The target was a helix-turn-helix domain protein from Planctomycetaceae.

Target sequence: MCDALRPARIDPDGIYHEGRAALLLNLPTATLQRARRENRLRYTRQGRAILYRGQWLLDWLEYDAHPAAEGRSDG

Starting antibody Fv, numbered sequentially along each chain: VH: EVKLQESGGGLVQPGGSMKLSCVASGFTFSDNPMSWVRQSPEKGLEWVAEIRAKRSNYATHYAESVKGKFIISRDDSKSRLYLQMNSLRAEDTGIYYCVLFEQPTMYFAYWGQGTSVTVSS VL: DIQLTQSPAFMAASPGEKVTITCSVSSSIYTSSLHWYQQKSETSPKPWIYGTSDLASGVPVRFSGSGSGTSYSLTISSMEAEDAATYYCQQFKNKRFTFGGGTKLEIK

Backbone model:
């Protein structure tokens, strides 16, 4: 149960391969792939590898996240 | 080339209403969140409202200063962004910019030239 | 609400001087969510620096940005006349965007 909080441990300064990022966030890799193809998630490329800075993952989650009180977006 | 063109500004009396429009081209409008940002000499730049893309069910967000007074909307078939402004006061005077938000980098990437709104007797 | 306080509100610099403009944030934000815009008289703001330190397209390399947490800055290593403008910082957090009050930079 406490392991479900591991996505909250994304280090903003960390560098993550796509598979590792998906694992840490408990999301399908396809979810990250769709987000970057739709220009919603910042990434960089090193050869064939897709890499993310932790801050980019956290920004994406904050912007696209649905708060527990969905529809309360006027904050 | 991204182009954003605002219209609909002008002079309006306090308590009045006005609807701004922005026509967009050079990008896939329906895929992109859009915002209005205003500028006045007293307050500088002030974000006003955002409407998200179709994939985010057109969710809207407003600055506290305009919540309940302004309504942002969009028509993807016409590539147009709108801002309905109600109960206008002198403090709403300013230049209103249509802006394209670039989601992966979280900044306002393209700005129109702005349309002037003056709320005065 | 996150508040951005820019300092100074106004400054002038001679050609060749180093210029530093600061943006203080009322609570900590991600460095990727702090951006700078340049605005010249009679024109719309232009993206200038995004994600604290990344230069927008066409921005001269004499510009740089830095910071973390609640303190951010824009630096011009050697002032040029074309750099005279108003600079605004901007942030995103909790579904809301806010701008700093601006720093008007003039050439001496």
């Amino acid at each position: 149960m406490c392991d479900a909080l591991r996505p909250a441990r994304i280090d903003p300064d960390g560098i993550y391969h796509e598979g590792r990022a998906a694992l840490l966030l408990n999301l399908p890799t396809a979810t990250l792939q769709r987000a970057r193809r739709e220009n919603r998630l910042r990434y960089t490329r090193q050869g064939r590898a897709i890499l993310y800075r932790g801050q980019w993952l956290l920004d994406w989650l904050e912007y696209d996240a649905h708060p527990a009180a969905e529809g309360r977006s006027d904050g | 080339e991204v182009k954003l063109q605002e219209s609909g500004g002008g002079l309006v009396q306090p308590g009045g209403s006005m609807k701004l429009s922005c026509v967009a081209s050079g990008f896939t409008f329906s895929d992109n969140p859009m915002s209005w940002v205003r500028q006045s000499p007293e307050k500088g730049l002030e974000w006003v409202a955002e409407i998200r893309a179709k994939r985010s069910n057109y969710a809207t967000h407003y600055a506290e200063s305009v919540k309940g007074k302004f309504i942002i909307s969009r028509d993807d078939s016409k590539s147009r962004l709108y801002l309905q402004m109600n109960s206008l006061r002198a403090e709403d005077t300013g230049i209103y910019y249509c802006v394209l938000f670039e989601q992966p980098t979280m900044y306002f990437a393209y700005w129109g030239q702005g349309t002037s709104v003056t709320v005065s007797s | 609400d996150i508040q951005l306080t820019q300092s100074p509100a106004f400054m002038a610099a001679s050609p060749g001087e180093k210029v530093t403009i600061t943006c203080s944030v009322s609570s900590s934000i991600y460095t990727s969510s702090l951006h700078w815009y340049q605005q010249k008289s009679e024109t719309s703001p232009k993206p200038w620096i995004y994600g604290t330190s990344d230069l927008a397209s066409g921005v001269p390399v004499r510009f740089s940005g830095s910071g973390s947490g609640t303190s951010y800055s824009l630096t011009i290593s050697s002032m040029e006349a074309e750099d005279a403008a108003t600079y605004y910082c901007q942030q995103f957090k909790n579904k809301r965007f806010t701008f700093g009050g601006g720093t008007k930079l003039e050439i001496k």

All structures and binding outcomes here were computed predictions, not measurements.

## Design 1: heavy 52, light 95

Mutating R to Y at heavy position 52 and K to L at light position 95 was predicted to weaken binding greatly. Heavy R52 had hydrogen-bonded to the backbone of target Y63, and light K95 to that of target E62 and A65. No reliable pose emerged, so the loss of these long hydrogen-bond donors was only a possible cause.

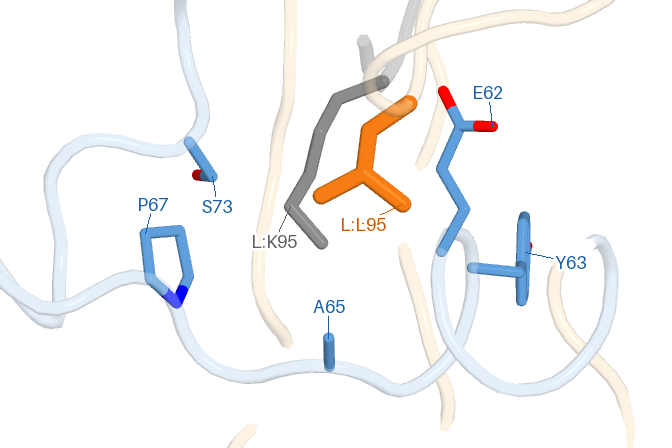
Light K95L overlaid on the earlier pose near target E62, Y63 and A65, with the old side chain gray, the new orange and the target blue. These views use one predicted model apiece and draw its polar contacts as dashes; a bond that most other predictions lack is treated as absent in the text.

## Design 2: heavy 33, light 34

P to D at heavy position 33, with L to V at light position 34, gave a large predicted gain. Proline had only packed against target Y63, whereas aspartate also hydrogen-bonded to it, a natural match for a tyrosine hydroxyl. Light 34 made no steady contact either way, so D33 was the likelier contributor. Elsewhere, heavy Q103 gained a hydrogen bond and light S32 lost its bonds. Both mutations entered the baseline.

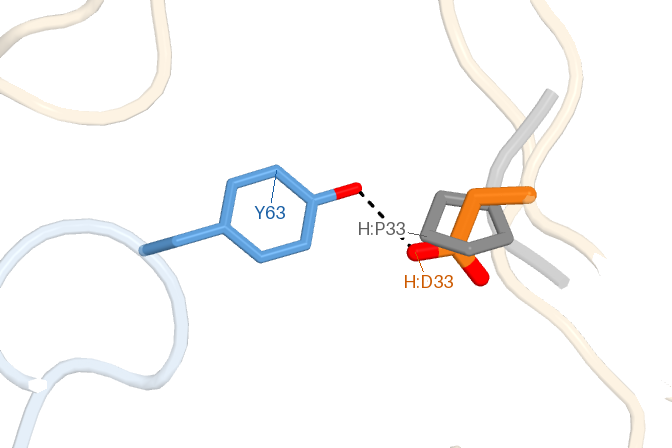
Heavy P33D beside target Y63.

## Design 3: light 32 and 50

The light-chain mutations S to N at position 32 and Y to F at position 50 left predicted binding about the same. Residue 32 only grazed the target helix around Q55 and D59, and residue 50 only brushed target R42, before and after. Neither mutation was kept.

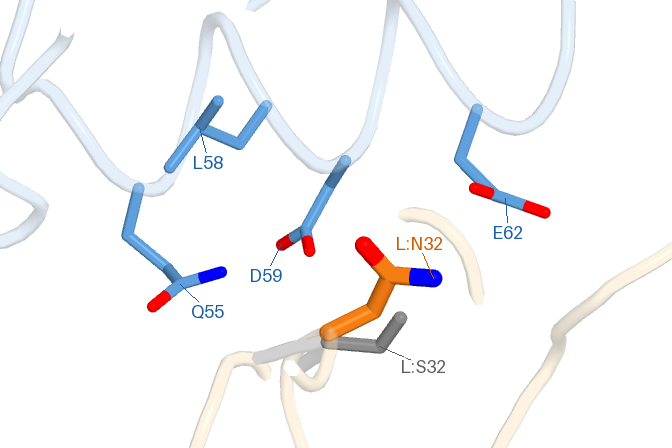
Light S32N with target Q55, L58, D59 and E62.

## Design 4: light 30 and 92

Y to I at light position 30 and F to G at light position 92 were strongly disfavored by the calculation. Both residues at 30 made only glancing contact. F92, however, had packed against target E62 and Y63, and glycine left nothing there, probably the larger cost.

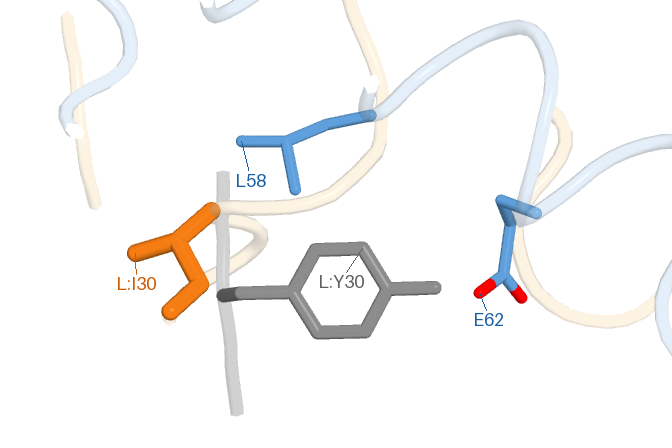
Light Y30I near target L58 and E62.

## Design 5: heavy 101 and 104

In the heavy chain, F to V at position 101 and P to Q at position 104 were predicted to destabilize the complex considerably. Glutamine added hydrogen bonds to target N39 and the L41 backbone, but valine lost the ring's packing against target Y63. The pose shifted, and heavy D33 and E50 lost their bonds to Y63, which apparently outweighed the additions.

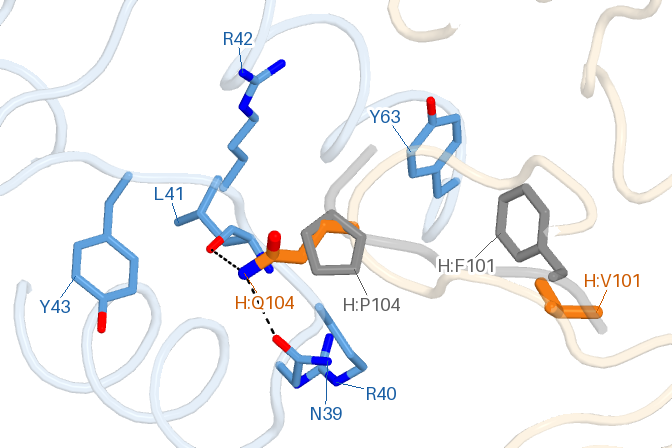
Heavy P104Q and F101V with target N39 through Y43, and Y63.

## Design 6: light 33 and 54

A predicted loss followed S to T at light position 33 and D to F at light position 54. Serine's hydrogen bond to target D59 gave way to packing on target Q55, and the salt bridge from D54 to target R42 became simple packing. Both charged target residues thus lost a polar partner.

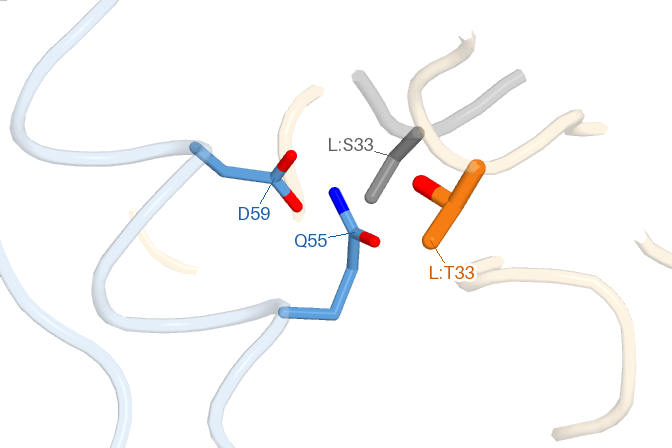
Light S33T with target Q55 and D59.

## Design 7: heavy 101 and 104

F to Y at heavy position 101, paired with P to V at heavy position 104, was predicted to impair binding severely. F101 had rested against target Y63, and P104 against the target's N39, R40 and R42 loop. The added hydroxyl or the loss of proline's rigidity might have mattered, but there was no dependable pose to judge from.

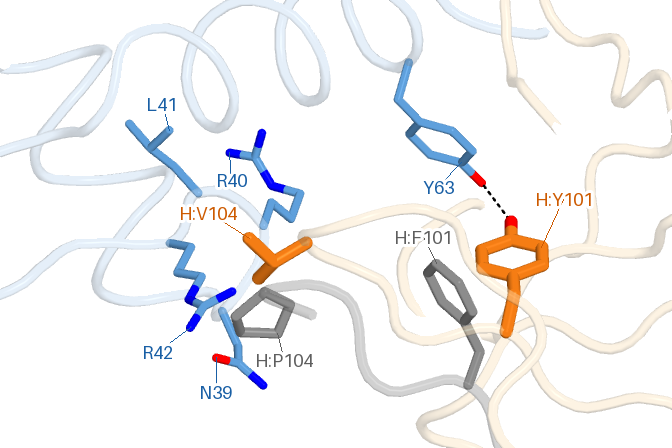
Heavy P104V and F101Y with target N39 through R42, and Y63.

## Design 8: heavy 106, light 92

With M to K at heavy position 106 and F to Y at light position 92, predicted binding was essentially unchanged. Tyrosine preserved the packing on target E62 and Y63. Lysine kept methionine's contacts and added a salt bridge to target D64 and a bond to the R40 backbone, while heavy Q103 and P104 lost contacts with R40. These changes may have cancelled, and the baseline stood.

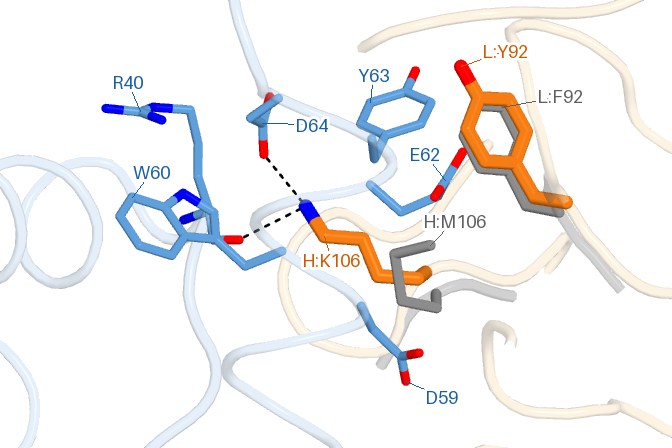
Heavy M106K and light F92Y with target R40, D59, W60 and E62 through D64.

## Design 9: heavy 52 and 55

The calculation disfavored R to G at heavy position 52 combined with R to E at heavy position 55. Glycine gave up the hydrogen bond and packing to target Y63. R55 had sat near the like-charged target R40, while glutamate bonded to target Y43 and R45, but in a different pose, so this was no simple repair of the repulsion.

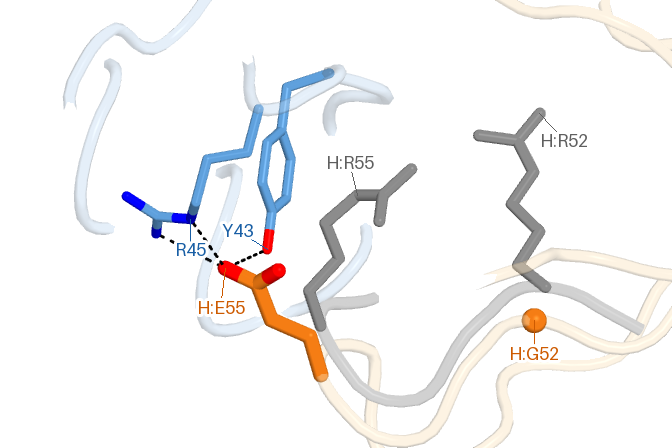
Heavy R55E and R52G near target Y43 and R45, with the old binder overlaid on the new pose.

## Design 10: heavy 55, light 96

R to L at heavy position 55 and R to W at light position 96 were predicted to weaken binding. Leucine packed on target E38 instead of R40, and light 96 had no steady contact in either form. Removing the like charge brought no net benefit, and the contacts did not clearly explain the loss.

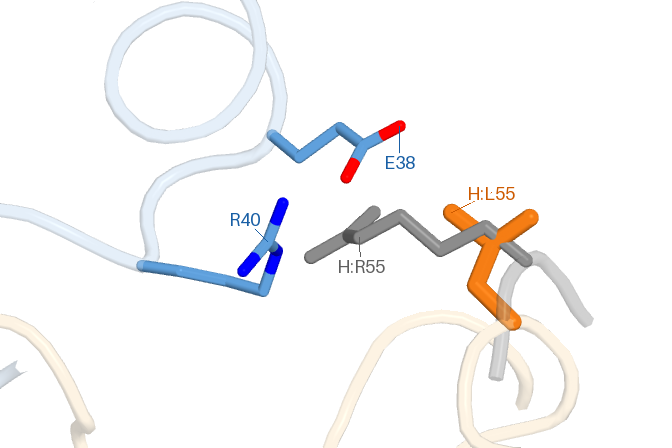
Heavy R55L with target E38 and R40.

## Design 11: light 33 and 95

Changing S to F at light position 33 and K to R at light position 95 produced a large predicted loss. Phenylalanine packed on target D59 and E62 but could not replace serine's hydrogen bond. Arginine traded lysine's salt bridge with target E70 for bonds to target Y63. The pose shifted, and heavy E50 and R52 lost their own bonds to Y63, suggesting that the newcomers disrupted that network.

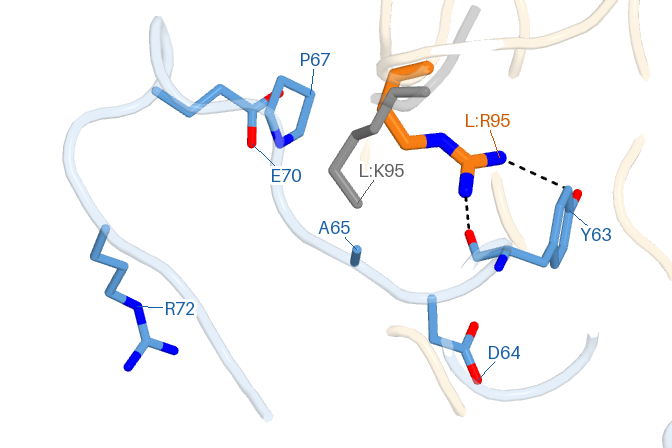
Light K95R with target Y63, D64, A65, P67, E70 and R72.

## Design 12: light 30 and 33

Y to N at light position 30 and S to Y at light position 33 were predicted to destabilize the complex markedly. Y30 had only skimmed target E62, while S33 had bonded to target D59. A bulky ring may not have fitted against that helix, though no trustworthy pose was found.

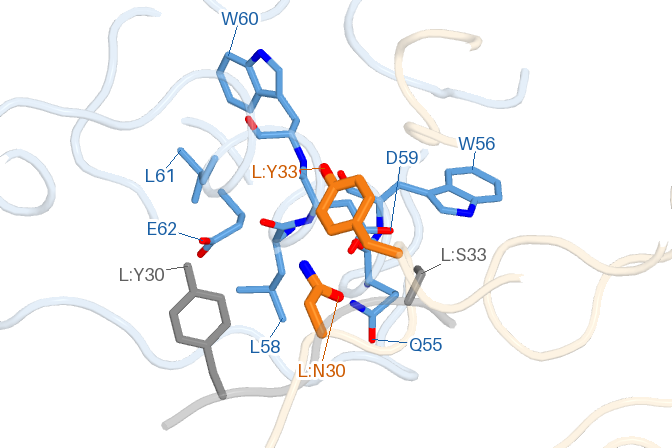
Light S33Y and Y30N overlaid on the earlier pose, beside target Q55, W56 and L58 through E62.

## Design 13: heavy 103, light 29

Q to F at heavy position 103 and I to E at light position 29 were predicted to improve binding. Phenylalanine gave up glutamine's hydrogen bonds to target R40 and D64 but kept packing on R40 and Y63, side chains that suit an aromatic neighbor. Light 29 made no steady contact, yet adjacent Y30 now packed on target R6, so either mutation could have helped. Both joined the baseline.

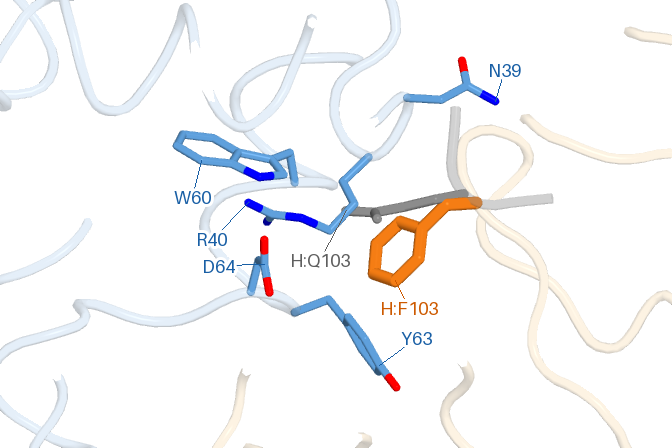
Heavy Q103F with target N39, R40, W60, Y63 and D64.

## Design 14: heavy 106, light 30

M to I at heavy position 106 and Y to K at light position 30 were predicted to impair binding substantially. Isoleucine still packed on target Y63, but lysine lost tyrosine's contact with target R6. A positive charge was plausibly a poor neighbor for that arginine.

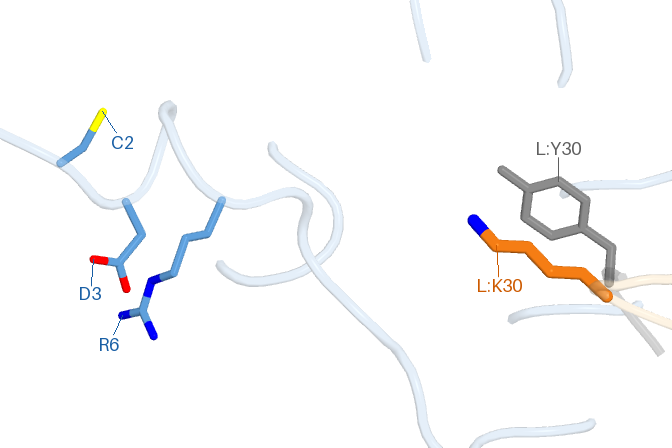
Light Y30K near target C2, D3 and R6.

## Design 15: heavy 55 and 101

The calculation strongly disfavored R to D at heavy position 55 with F to V at heavy position 101. Aspartate might have complemented target R40, but valine removed the ring that had packed on target Y63. No credible pose was available to separate the effects.

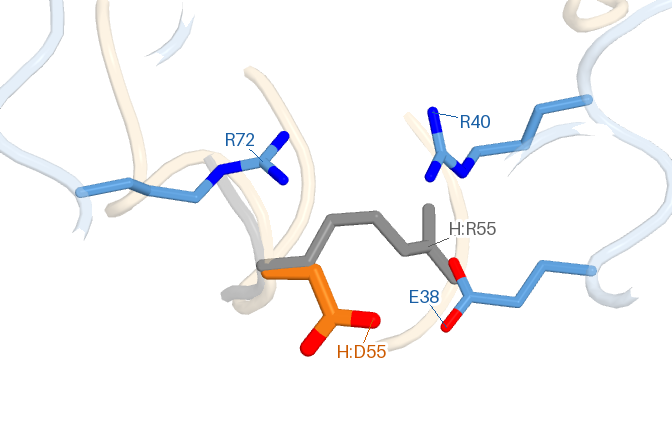
Heavy R55D overlaid on the earlier pose near target E38, R40 and R72.

## Design 16: light 54 and 92

D to I at light position 54 and F to L at light position 92 led to a large predicted loss. Isoleucine only grazed target R42, forfeiting the salt bridge, and light Y30 lost contact with target R6. Leucine still packed on target E62 and Y63, though perhaps less well than a ring.

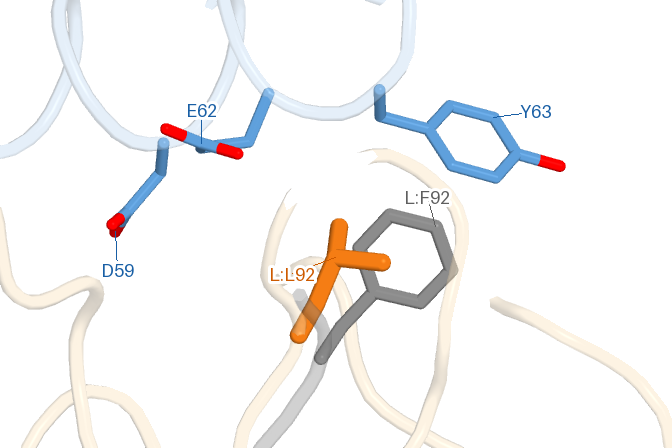
Light F92L with target D59, E62 and Y63.

## Design 17: heavy 101 and 104

F to I at heavy position 101 and P to H at heavy position 104 were predicted to weaken binding sharply. Histidine hydrogen-bonded to target N39, but isoleucine hardly reached target Y63 and the pose shifted. As in design 5, new loop contacts apparently could not offset the missing ring.

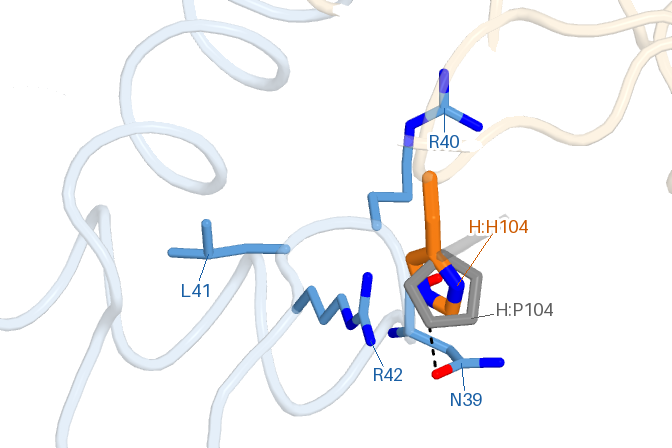
Heavy P104H with target N39 through R42.

## What the predictions favor

Design 13 was the best overall, carrying heavy D33 and F103 and light E29 and V34. It was a large predicted gain over the start, with a moderately confident interface.

Final sequence: VH: EVKLQESGGGLVQPGGSMKLSCVASGFTFSDNDMSWVRQSPEKGLEWVAEIRAKRSNYATHYAESVKGKFIISRDDSKSRLYLQMNSLRAEDTGIYYCVLFEFPTMYFAYWGQGTSVTVSS VL: DIQLTQSPAFMAASPGEKVTITCSVSSSEYTSSVHWYQQKSETSPKPWIYGTSDLASGVPVRFSGSGSGTSYSLTISSMEAEDAATYYCQQFKNKRFTFGGGTKLEIK

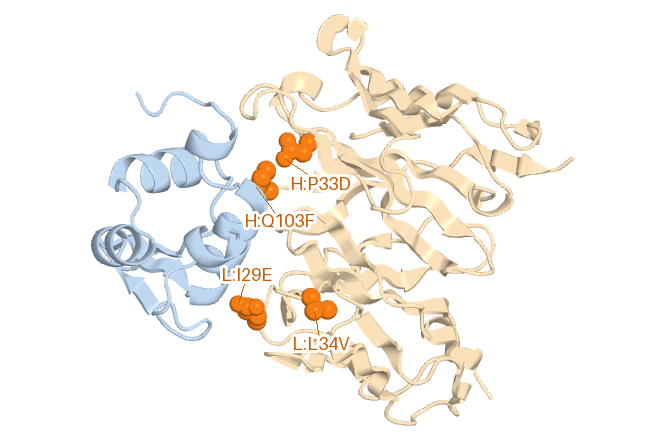
The final complex, with the target pale blue, the binder pale orange and side chains differing from the start as orange spheres.

The predictions favored surrounding target Y63 with hydrogen-bond partners (heavy D33, E50 and R52) and hydrophobic packing (heavy F101, F103 and M106, light F92 and F97). Around that center, they favored a small serine at light 33 for target D59, an aspartate at light 54 for target R42, a tyrosine at light 30 against target R6, and a proline at heavy 104 against the N39 to R42 loop.

Because mutations came in pairs, these preferences remain inferences. The calculations argued against replacing heavy F101 or R52, removing the ring at light 92, or enlarging light 33. Even heavy R55, despite its like charge beside target R40, was never replaced with a predicted gain, and extra polar contacts did not pay when the hold on Y63 loosened.